# A three-helix minibinder against a DUF7793 domain

The surface covered by this binder was mostly helical, a stretch of aromatic and other nonpolar side chains bordered by arginines. It belongs to a DUF7793 domain-containing protein from a Flavobacteriales bacterium. All structures and binding changes here came from a prediction model's assessment of each interface, and none was measured.

Target sequence: MQNDKVELPKIELDDVVITFLEDELCHFHFTNTDEEIQKDCIVELHDAIKDHKKVEKCYMIISTEPGSRMTQEARDYASSKAFDEIAKADAIIRADYSHEMAANFFIRFNRPQRPVRLFPDMDHALAWINGLRDGQDMDSKI

Starting binder, 64 residues: NYQRNFTEEQKDELREELRIKVKEILSGGTEKEQRSAFEIIYEYLEEVNEELARDFRRIWEEEQ

Modelled complex:
């Protein structure tokens, strides 16, 4: 899409592809639906983002292939304070009806400390994130 | 901080929420998509609390 010919920082892990779209904007896409995503995958994702980010915390855009699932331990880690250290907010792109229904349930169960919302596509997710960035810029001037 | 153990009052509240979620799932999508949503949620509930997983399956069958 934008910058197709420019090599954006991209990290390919076994079950997830991480792309830094901007210094403070990170997209990751879960690619495999045949096996449950284990905690180790989420730990590796976290460490890869932490090692490569250029700012303290990033806005996250998250997408999946239909039917992706995580173990309880993986879900716990993704909602933990370790992820709060690297993430400002999560915009989740709805993959399909099933994923939307399950994600809404899991958000209620995990009760993350940062804003988490679902969107139909990238354009809506970006619009929401840009709104958060504008508000933060006003608050960050001390 | 998952709830691993729930009081009976908490479980009653969760059962009502599970019924609302089941009705929501059944209100849209295809039958295949509805079943997939059920299976995803059911598998996670089994790891959290097996009684709630059985309640979810029972409610799913009742609402159909």
């Amino acid at each position: 899409m934008q910058n197709d010919k420019v090599e954006l920082p991209k990290i390919e892990l076994d079950d997830v592809v991480i792309t830094f779209l901007e210094d403070e904007l990170c997209h990751f896409h879960f690619t495999n639906t045949d096996e449950e995503i284990q905690k180790d995958c989420i730990v590796e994702l976290h460490d890869a983002i932490k090692d490569h980010k250029k700012v303290e915390k990033c806005y996250m855009i998250i997408s999946t292939e239909p039917g992706s699932r995580m173990t309880q331990e993986a879900r716990d880690y993704a909602s933990s304070k370790a992820f709060d250290e690297i993430a400002k907010a999560d915009a989740i792109i709805r993959a399909d009806y099933s994923h939307e229904m399950a994600a809404n349930f899991f958000i209620r169960f995990n009760r993350p400390q940062r804003p988490v919302r679902l969107f139909p596509d990238m354009d809506h997710a970006l619009a929401w994130i840009n709104g958060l960035r504008d508000g933060q810029d006003m608050d960050s001037k001390i | 901080n998952y709830q691993r153990n729930f009081t009976e009052e908490q479980k009653d509240e969760l059962r009502e929420e599970l019924r609302i979620k089941v009705k929501e799932i059944l209100s849209g999508g295809t039958e295949k998509e509805q079943r997939s949503a059920f299976e995803i949620i059911y598998e996670y509930l089994e790891e959290v609390n097996e009684e709630l997983a059985r309640d979810f399956r029972r409610i799913w069958e009742e609402e159909q």

The binder initially made contact through its first two helices and the loop between them. Around that loop it met the target's Y97, S98 and M101. Farther along, binder L18, I40, I41, Y44, L45 and V48 covered the target's F105, F106 and F109, and binder E17 formed a salt bridge with target R108. Each mutant was compared with the baseline, the best design up to that point.

## The rim and the first connecting loop

Introduced into the starting design, L14->H/E47->G produced a predicted gain in binding. L14, in helix 1, had made no steady contact, whereas histidine rested against the target's F109. In helix 2, glycine gave up the contact between E47 and target Q72, and elsewhere binder K21 gained packing against target M101. Covering more of an exposed aromatic ring may have helped, but neither replacement was tested alone. Both entered the baseline.

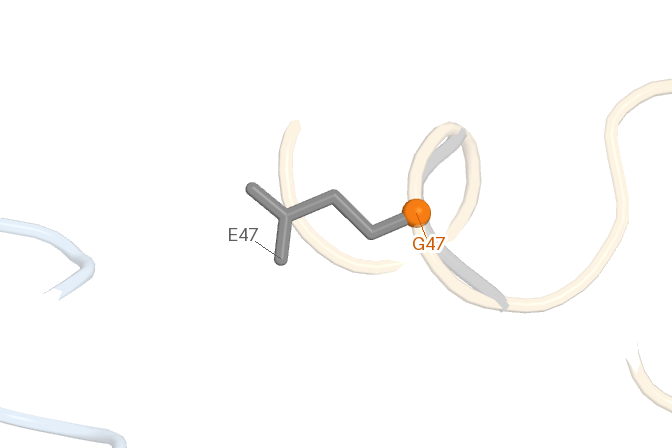
E47->G, with the old binder laid onto the new pose and no target residue near enough to draw; in the close-ups, old side chains are gray, new ones orange and target residues blue. These views use one predicted model apiece and draw its polar contacts as dashes; a bond that most other predictions lack is treated as absent in the text.

The K21->F/G29->W mutant showed much poorer predicted binding. K21, in helix 1, had hydrogen-bonded to the backbone of target M101 and leaned on M101 and F105, while loop residue G29 only grazed target Y97. The mutant could not be placed reliably, so its contacts were unknown. Either ring may have been too bulky.

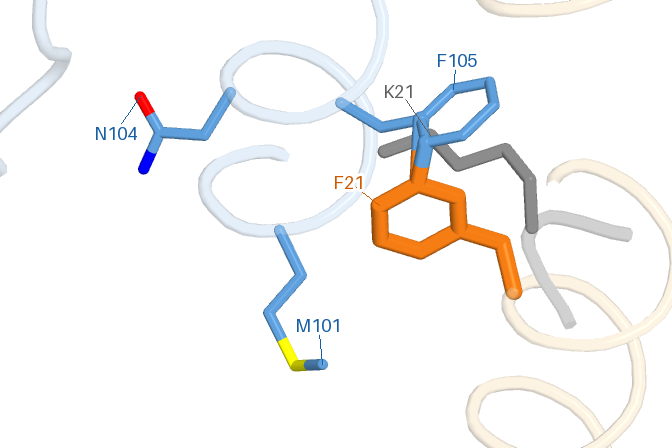
K21->F beside target M101, N104 and F105.

When G28->Y was modeled, the complex was strongly destabilized. This loop residue kept its backbone hydrogen bond to target Y97 and added packing against the same residue, and binder I40 picked up target H99. Those contacts do not explain the loss. Glycine may allow a turn geometry that tyrosine adopts poorly.

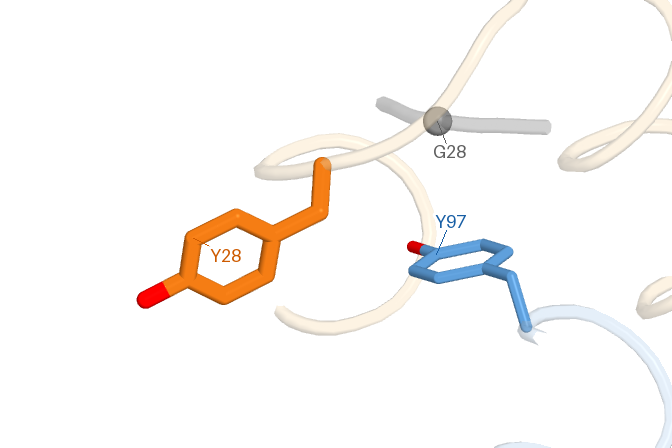
G28->Y beside target Y97.

## The phenylalanine patch

For S36->G/L45->F, the predicted verdict was strongly unfavorable, and no dependable binding mode emerged. In helix 2, S36 had only brushed target R69 and S98, but L45 had sat against target F105 and F109. A rigid ring might have crowded that patch, or glycine might have weakened the helix.

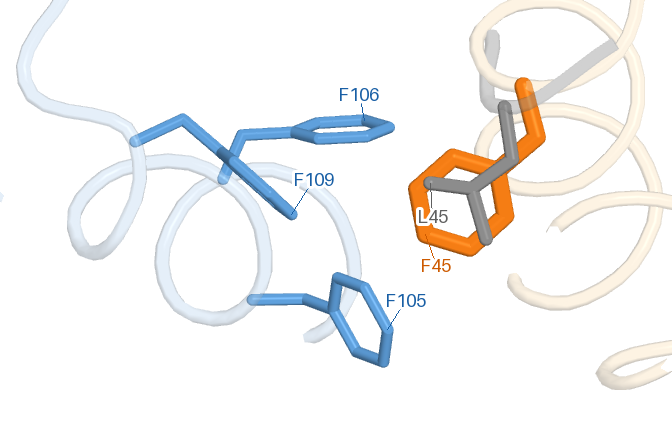
L45->F beside target F105, F106 and F109.

The short version for L18->M/G29->S was that binding was likely much worse. L18 had packed against target F105 from helix 1, and G29 lay in the loop near target Y97. The mutant's placement was too uncertain to read contacts from. Methionine is a mild substitute for leucine, and both mutants that removed G29 failed, which casts suspicion on the loop without isolating it.

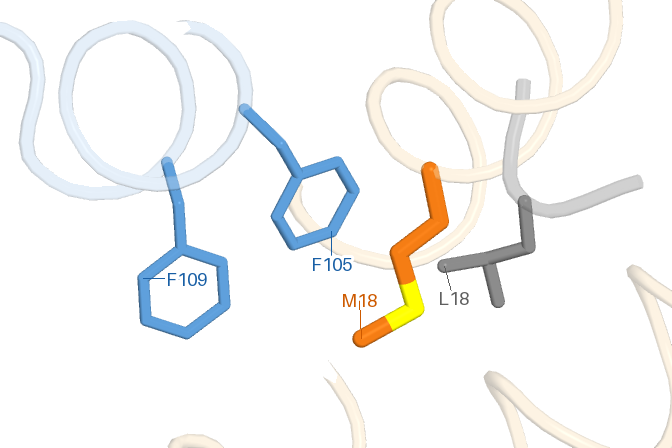
L18->M beside target F105 and F109.

## Around target Y97 and S98

Introduced into the baseline, A37->Q produced a large predicted loss in binding and left no convincing model of the complex. The methyl group of A37 had fitted against target S98 and M101. Helix 2 probably approached too closely there to accommodate a longer, polar side chain.

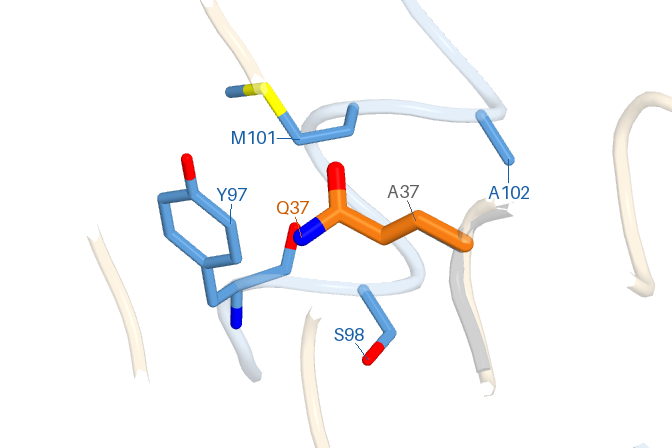
A37->Q, laid onto the earlier design's pose, with target Y97, S98, M101 and A102.

The E33->F/Q34->L mutant showed far poorer predicted binding. Near the start of helix 2, E33 had lain against target Y97 and shared a backbone hydrogen bond with target S98, while Q34 scarcely reached Y97. Hydrophobic side chains might seem natural partners for a tyrosine, yet this pair yielded no reliable arrangement, and the cause remained unclear.

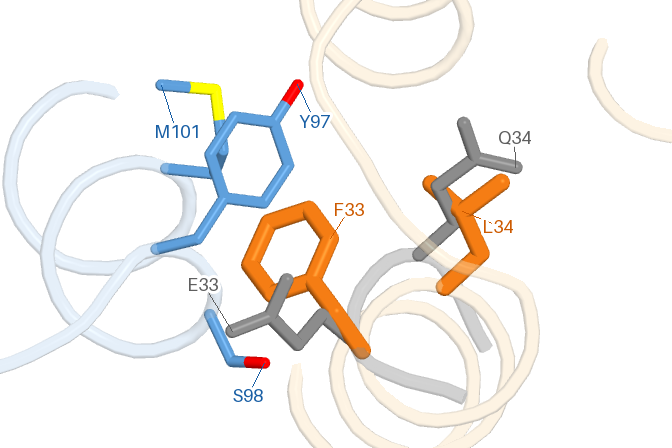
E33->F/Q34->L, laid onto the earlier design's pose, with target Y97, S98 and M101.

When L26->W was modeled, the complex was essentially unaffected. Leucine and tryptophan alike only skimmed target Y97 from the end of helix 1, so the added bulk apparently lay outside the interface. The baseline kept leucine.

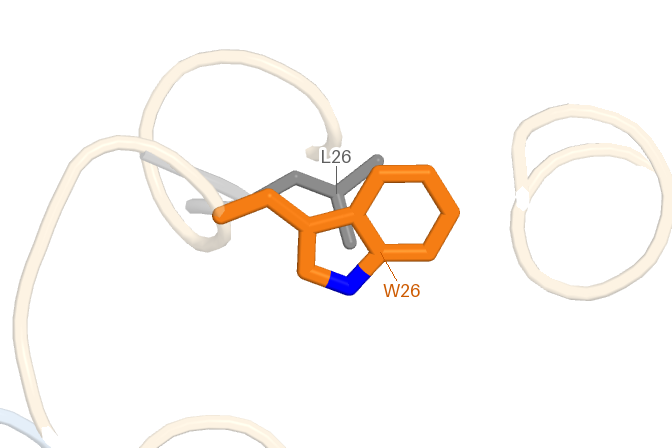
L26->W, with no target residue near enough to draw.

## Helices 2 and 3 near target F109

For L45->A/L52->G, the predicted verdict was unfavorable. Alanine no longer reached target F105 and F109, and position 52, in helix 3, made no steady contact as either residue. Binder E17 gained a salt bridge to target R108, and both E17 and binder L18 picked up F109, but binder K21 and E24 lost their hold on target M101. Stripping hydrophobic bulk may have let the binder shift, although glycine could also have loosened helix 3.

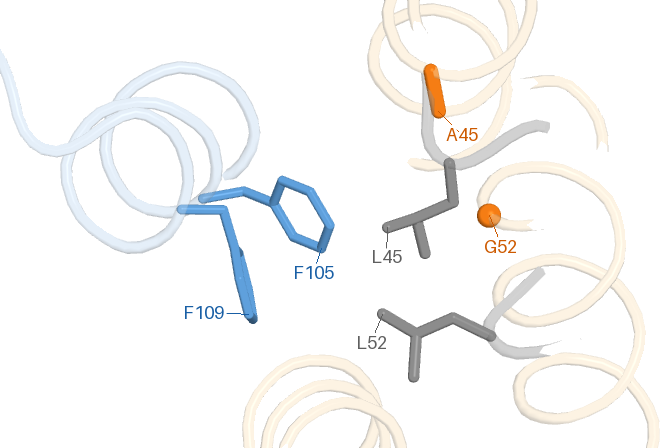
L45->A/L52->G beside target F105 and F109.

In short, L52->E likely made binding much worse. Unlike leucine, the glutamate touched target F109, but binder K21 and A37 both lost contact with target M101. A carboxylate is a poor partner for an aromatic face. Since both mutants lacking L52 were weaker in prediction and withdrew from M101, this leucine may have helped hold the binder's helices in position.

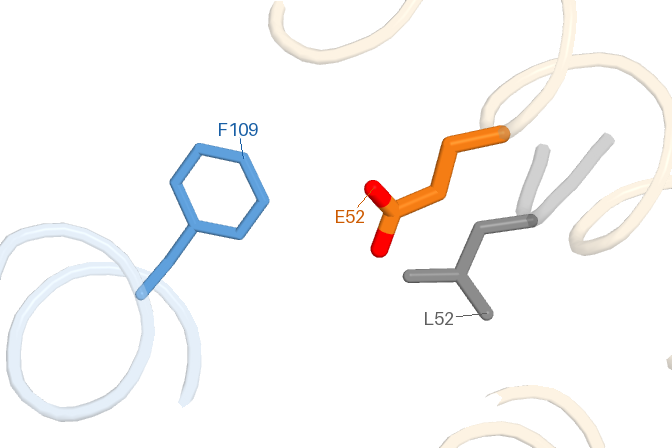
L52->E beside target F109.

## The middle of the interface and its polar edges

Introduced into the baseline, K21->A/L45->M produced a predicted gain in binding. Alanine kept the contact with target F105 but gave up lysine's hydrogen bond and packing with target M101. Methionine covered target F105 and F109 as leucine had.

Nearby, binder E24 left M101 and formed a salt bridge with target R108, binder I20 settled against R108, and binder I40 reached target S98. Binder Y44 lost its contact with F105 and a hydrogen bond to target N110. Removing the long, positive lysine plausibly let R108 approach helix 1. Both replacements were carried forward.

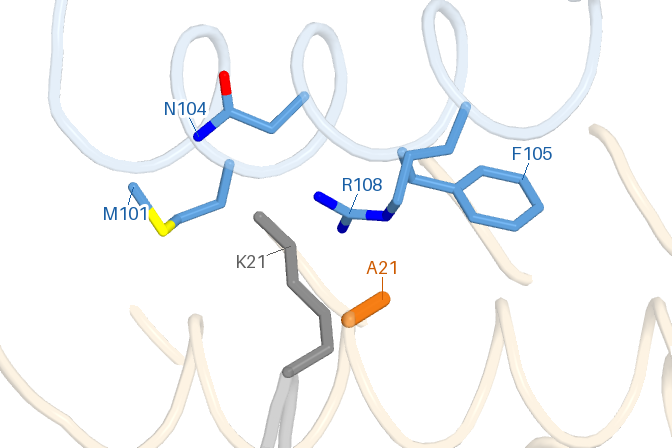
K21->A beside target M101, N104, F105 and R108.

The E43->S/G47->S mutant showed poorer predicted binding. Serine at 43 removed a close pairing of like charges with target E36, and serine at 47 packed against target Q72, which glycine had hardly touched. Both looked helpful, but binder Y44 lost a hydrogen bond to target D76. That loss may have outweighed them, and it could not be assigned to either serine.

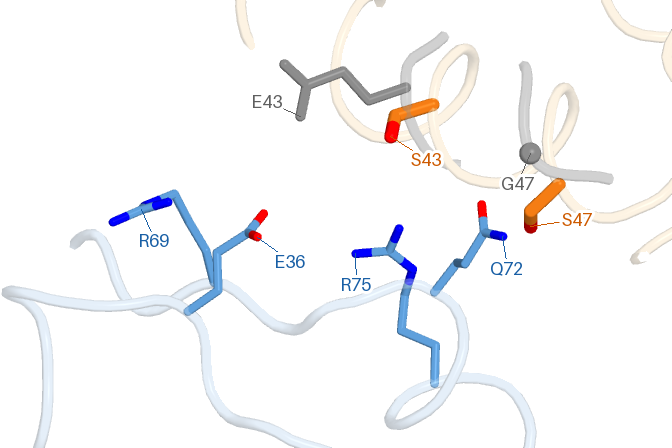
E43->S/G47->S beside target E36, R69, Q72 and R75.

When I40->N was modeled, the complex was stabilized. Isoleucine had packed against target S98, A102 and F106 from helix 2. Asparagine traded those contacts for a hydrogen bond to S98, while the backbone hydrogen bond between binder E33 and S98 disappeared. This lone replacement suggests that a small amide suited the polar border of the patch better than a branched hydrocarbon. N40 joined the baseline.

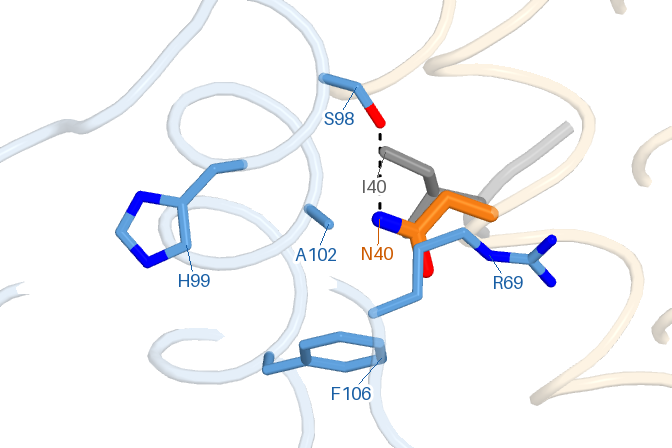
I40->N beside target R69, S98, H99, A102 and F106.

## Along target M101 and F105

For L18->F/A37->D, the predicted verdict was strongly unfavorable, with no trustworthy placement of the binder. L18 had rested on target F105, and A37 on target S98 and M101. Aspartate would put a charge into a snug site, and the loss matched that seen with glutamine there, though the larger ring at 18 may also have contributed.

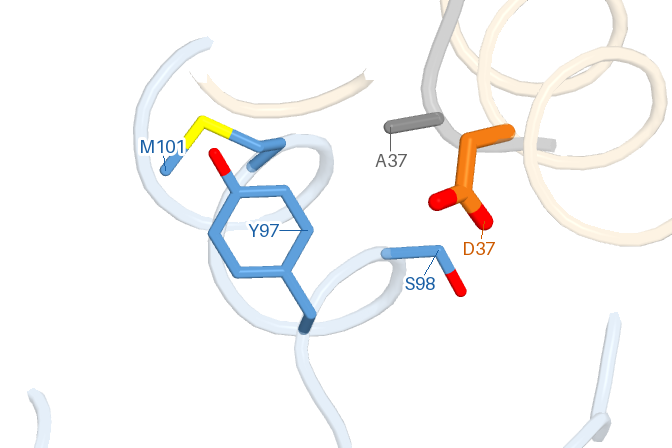
A37->D beside target Y97, S98 and M101.

The short version for K32->A/M45->L was that binding was likely unchanged. Position 32, in helix 2, made no steady contact either way. Leucine at 45 covered target F105 and F109 as methionine had, and binder L52 came into contact with F109. The apparent equivalence of leucine and methionine hints that K21->A drove the earlier paired gain. The baseline retained K32 and M45.

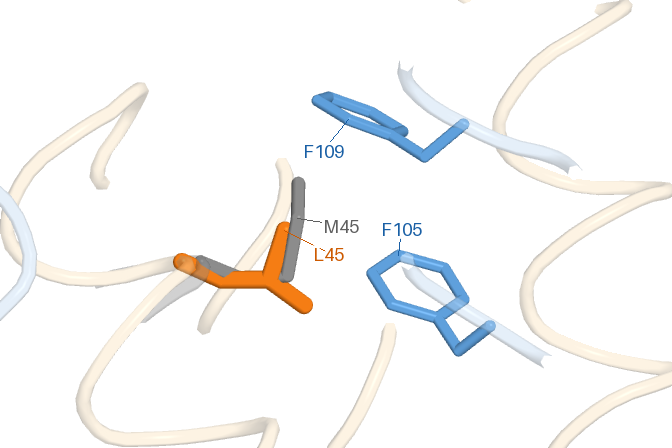
M45->L beside target F105 and F109.

Introduced into the baseline, I25->Y/S27->R produced a large predicted loss in binding. Near the end of helix 1, I25 had packed against target M101 and shared a backbone hydrogen bond with target Y97, which S27 only grazed. The mutant could not be positioned with any certainty. Tyrosine may have overfilled the space beside M101, but an effect of arginine could not be excluded.

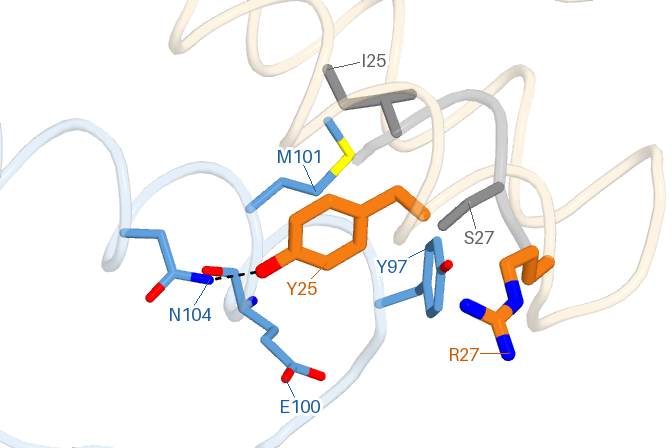
I25->Y/S27->R beside target Y97, E100, M101 and N104.

## What this surface asks of a binder

The best design carried L14->H/K21->A/I40->N/L45->M/E47->G. Its predicted binding was far better than that of the starting design, and its interface was modeled with confidence.

Final binder: NYQRNFTEEQKDEHREELRIAVKEILSGGTEKEQRSAFENIYEYMEGVNEELARDFRRIWEEEQ

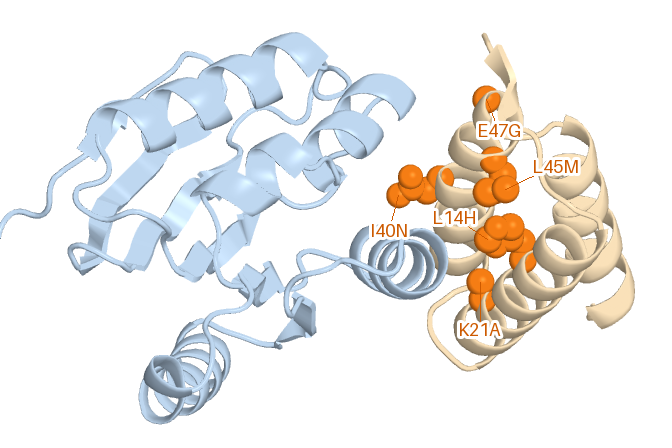
The whole final complex, with the target pale blue, the binder pale orange and side chains that differ from the start as orange spheres.

The predictions favored covering the target's F105 and F109 with moderately sized side chains: binder L18, A21, I41 and leucine or methionine at 45, with H14 at the rim. Binder Y44 extended that cover to target F106 and hydrogen-bonded to target D76. At the other end, binder E24, I25 and G28 held target Y97 through backbone hydrogen bonds, while I25 and the small A37 met target M101.

Around the border, the favored chemistry was polar. Binder N40 hydrogen-bonded to target S98, and binder E17, E24 and E43 formed salt bridges with target R111, R108 and R69, respectively.

The single replacements argued most directly against enlarging binder G28 or A37 and against an acid at 52. The paired ones, less conclusively, argued for keeping G29 and avoiding aromatic rings at binder positions 18, 21, 25, 33 and 45. Overall, the predictions favored a close fit, with small residues where the chains approach and hydrogen bonds and complementary charges around the edge.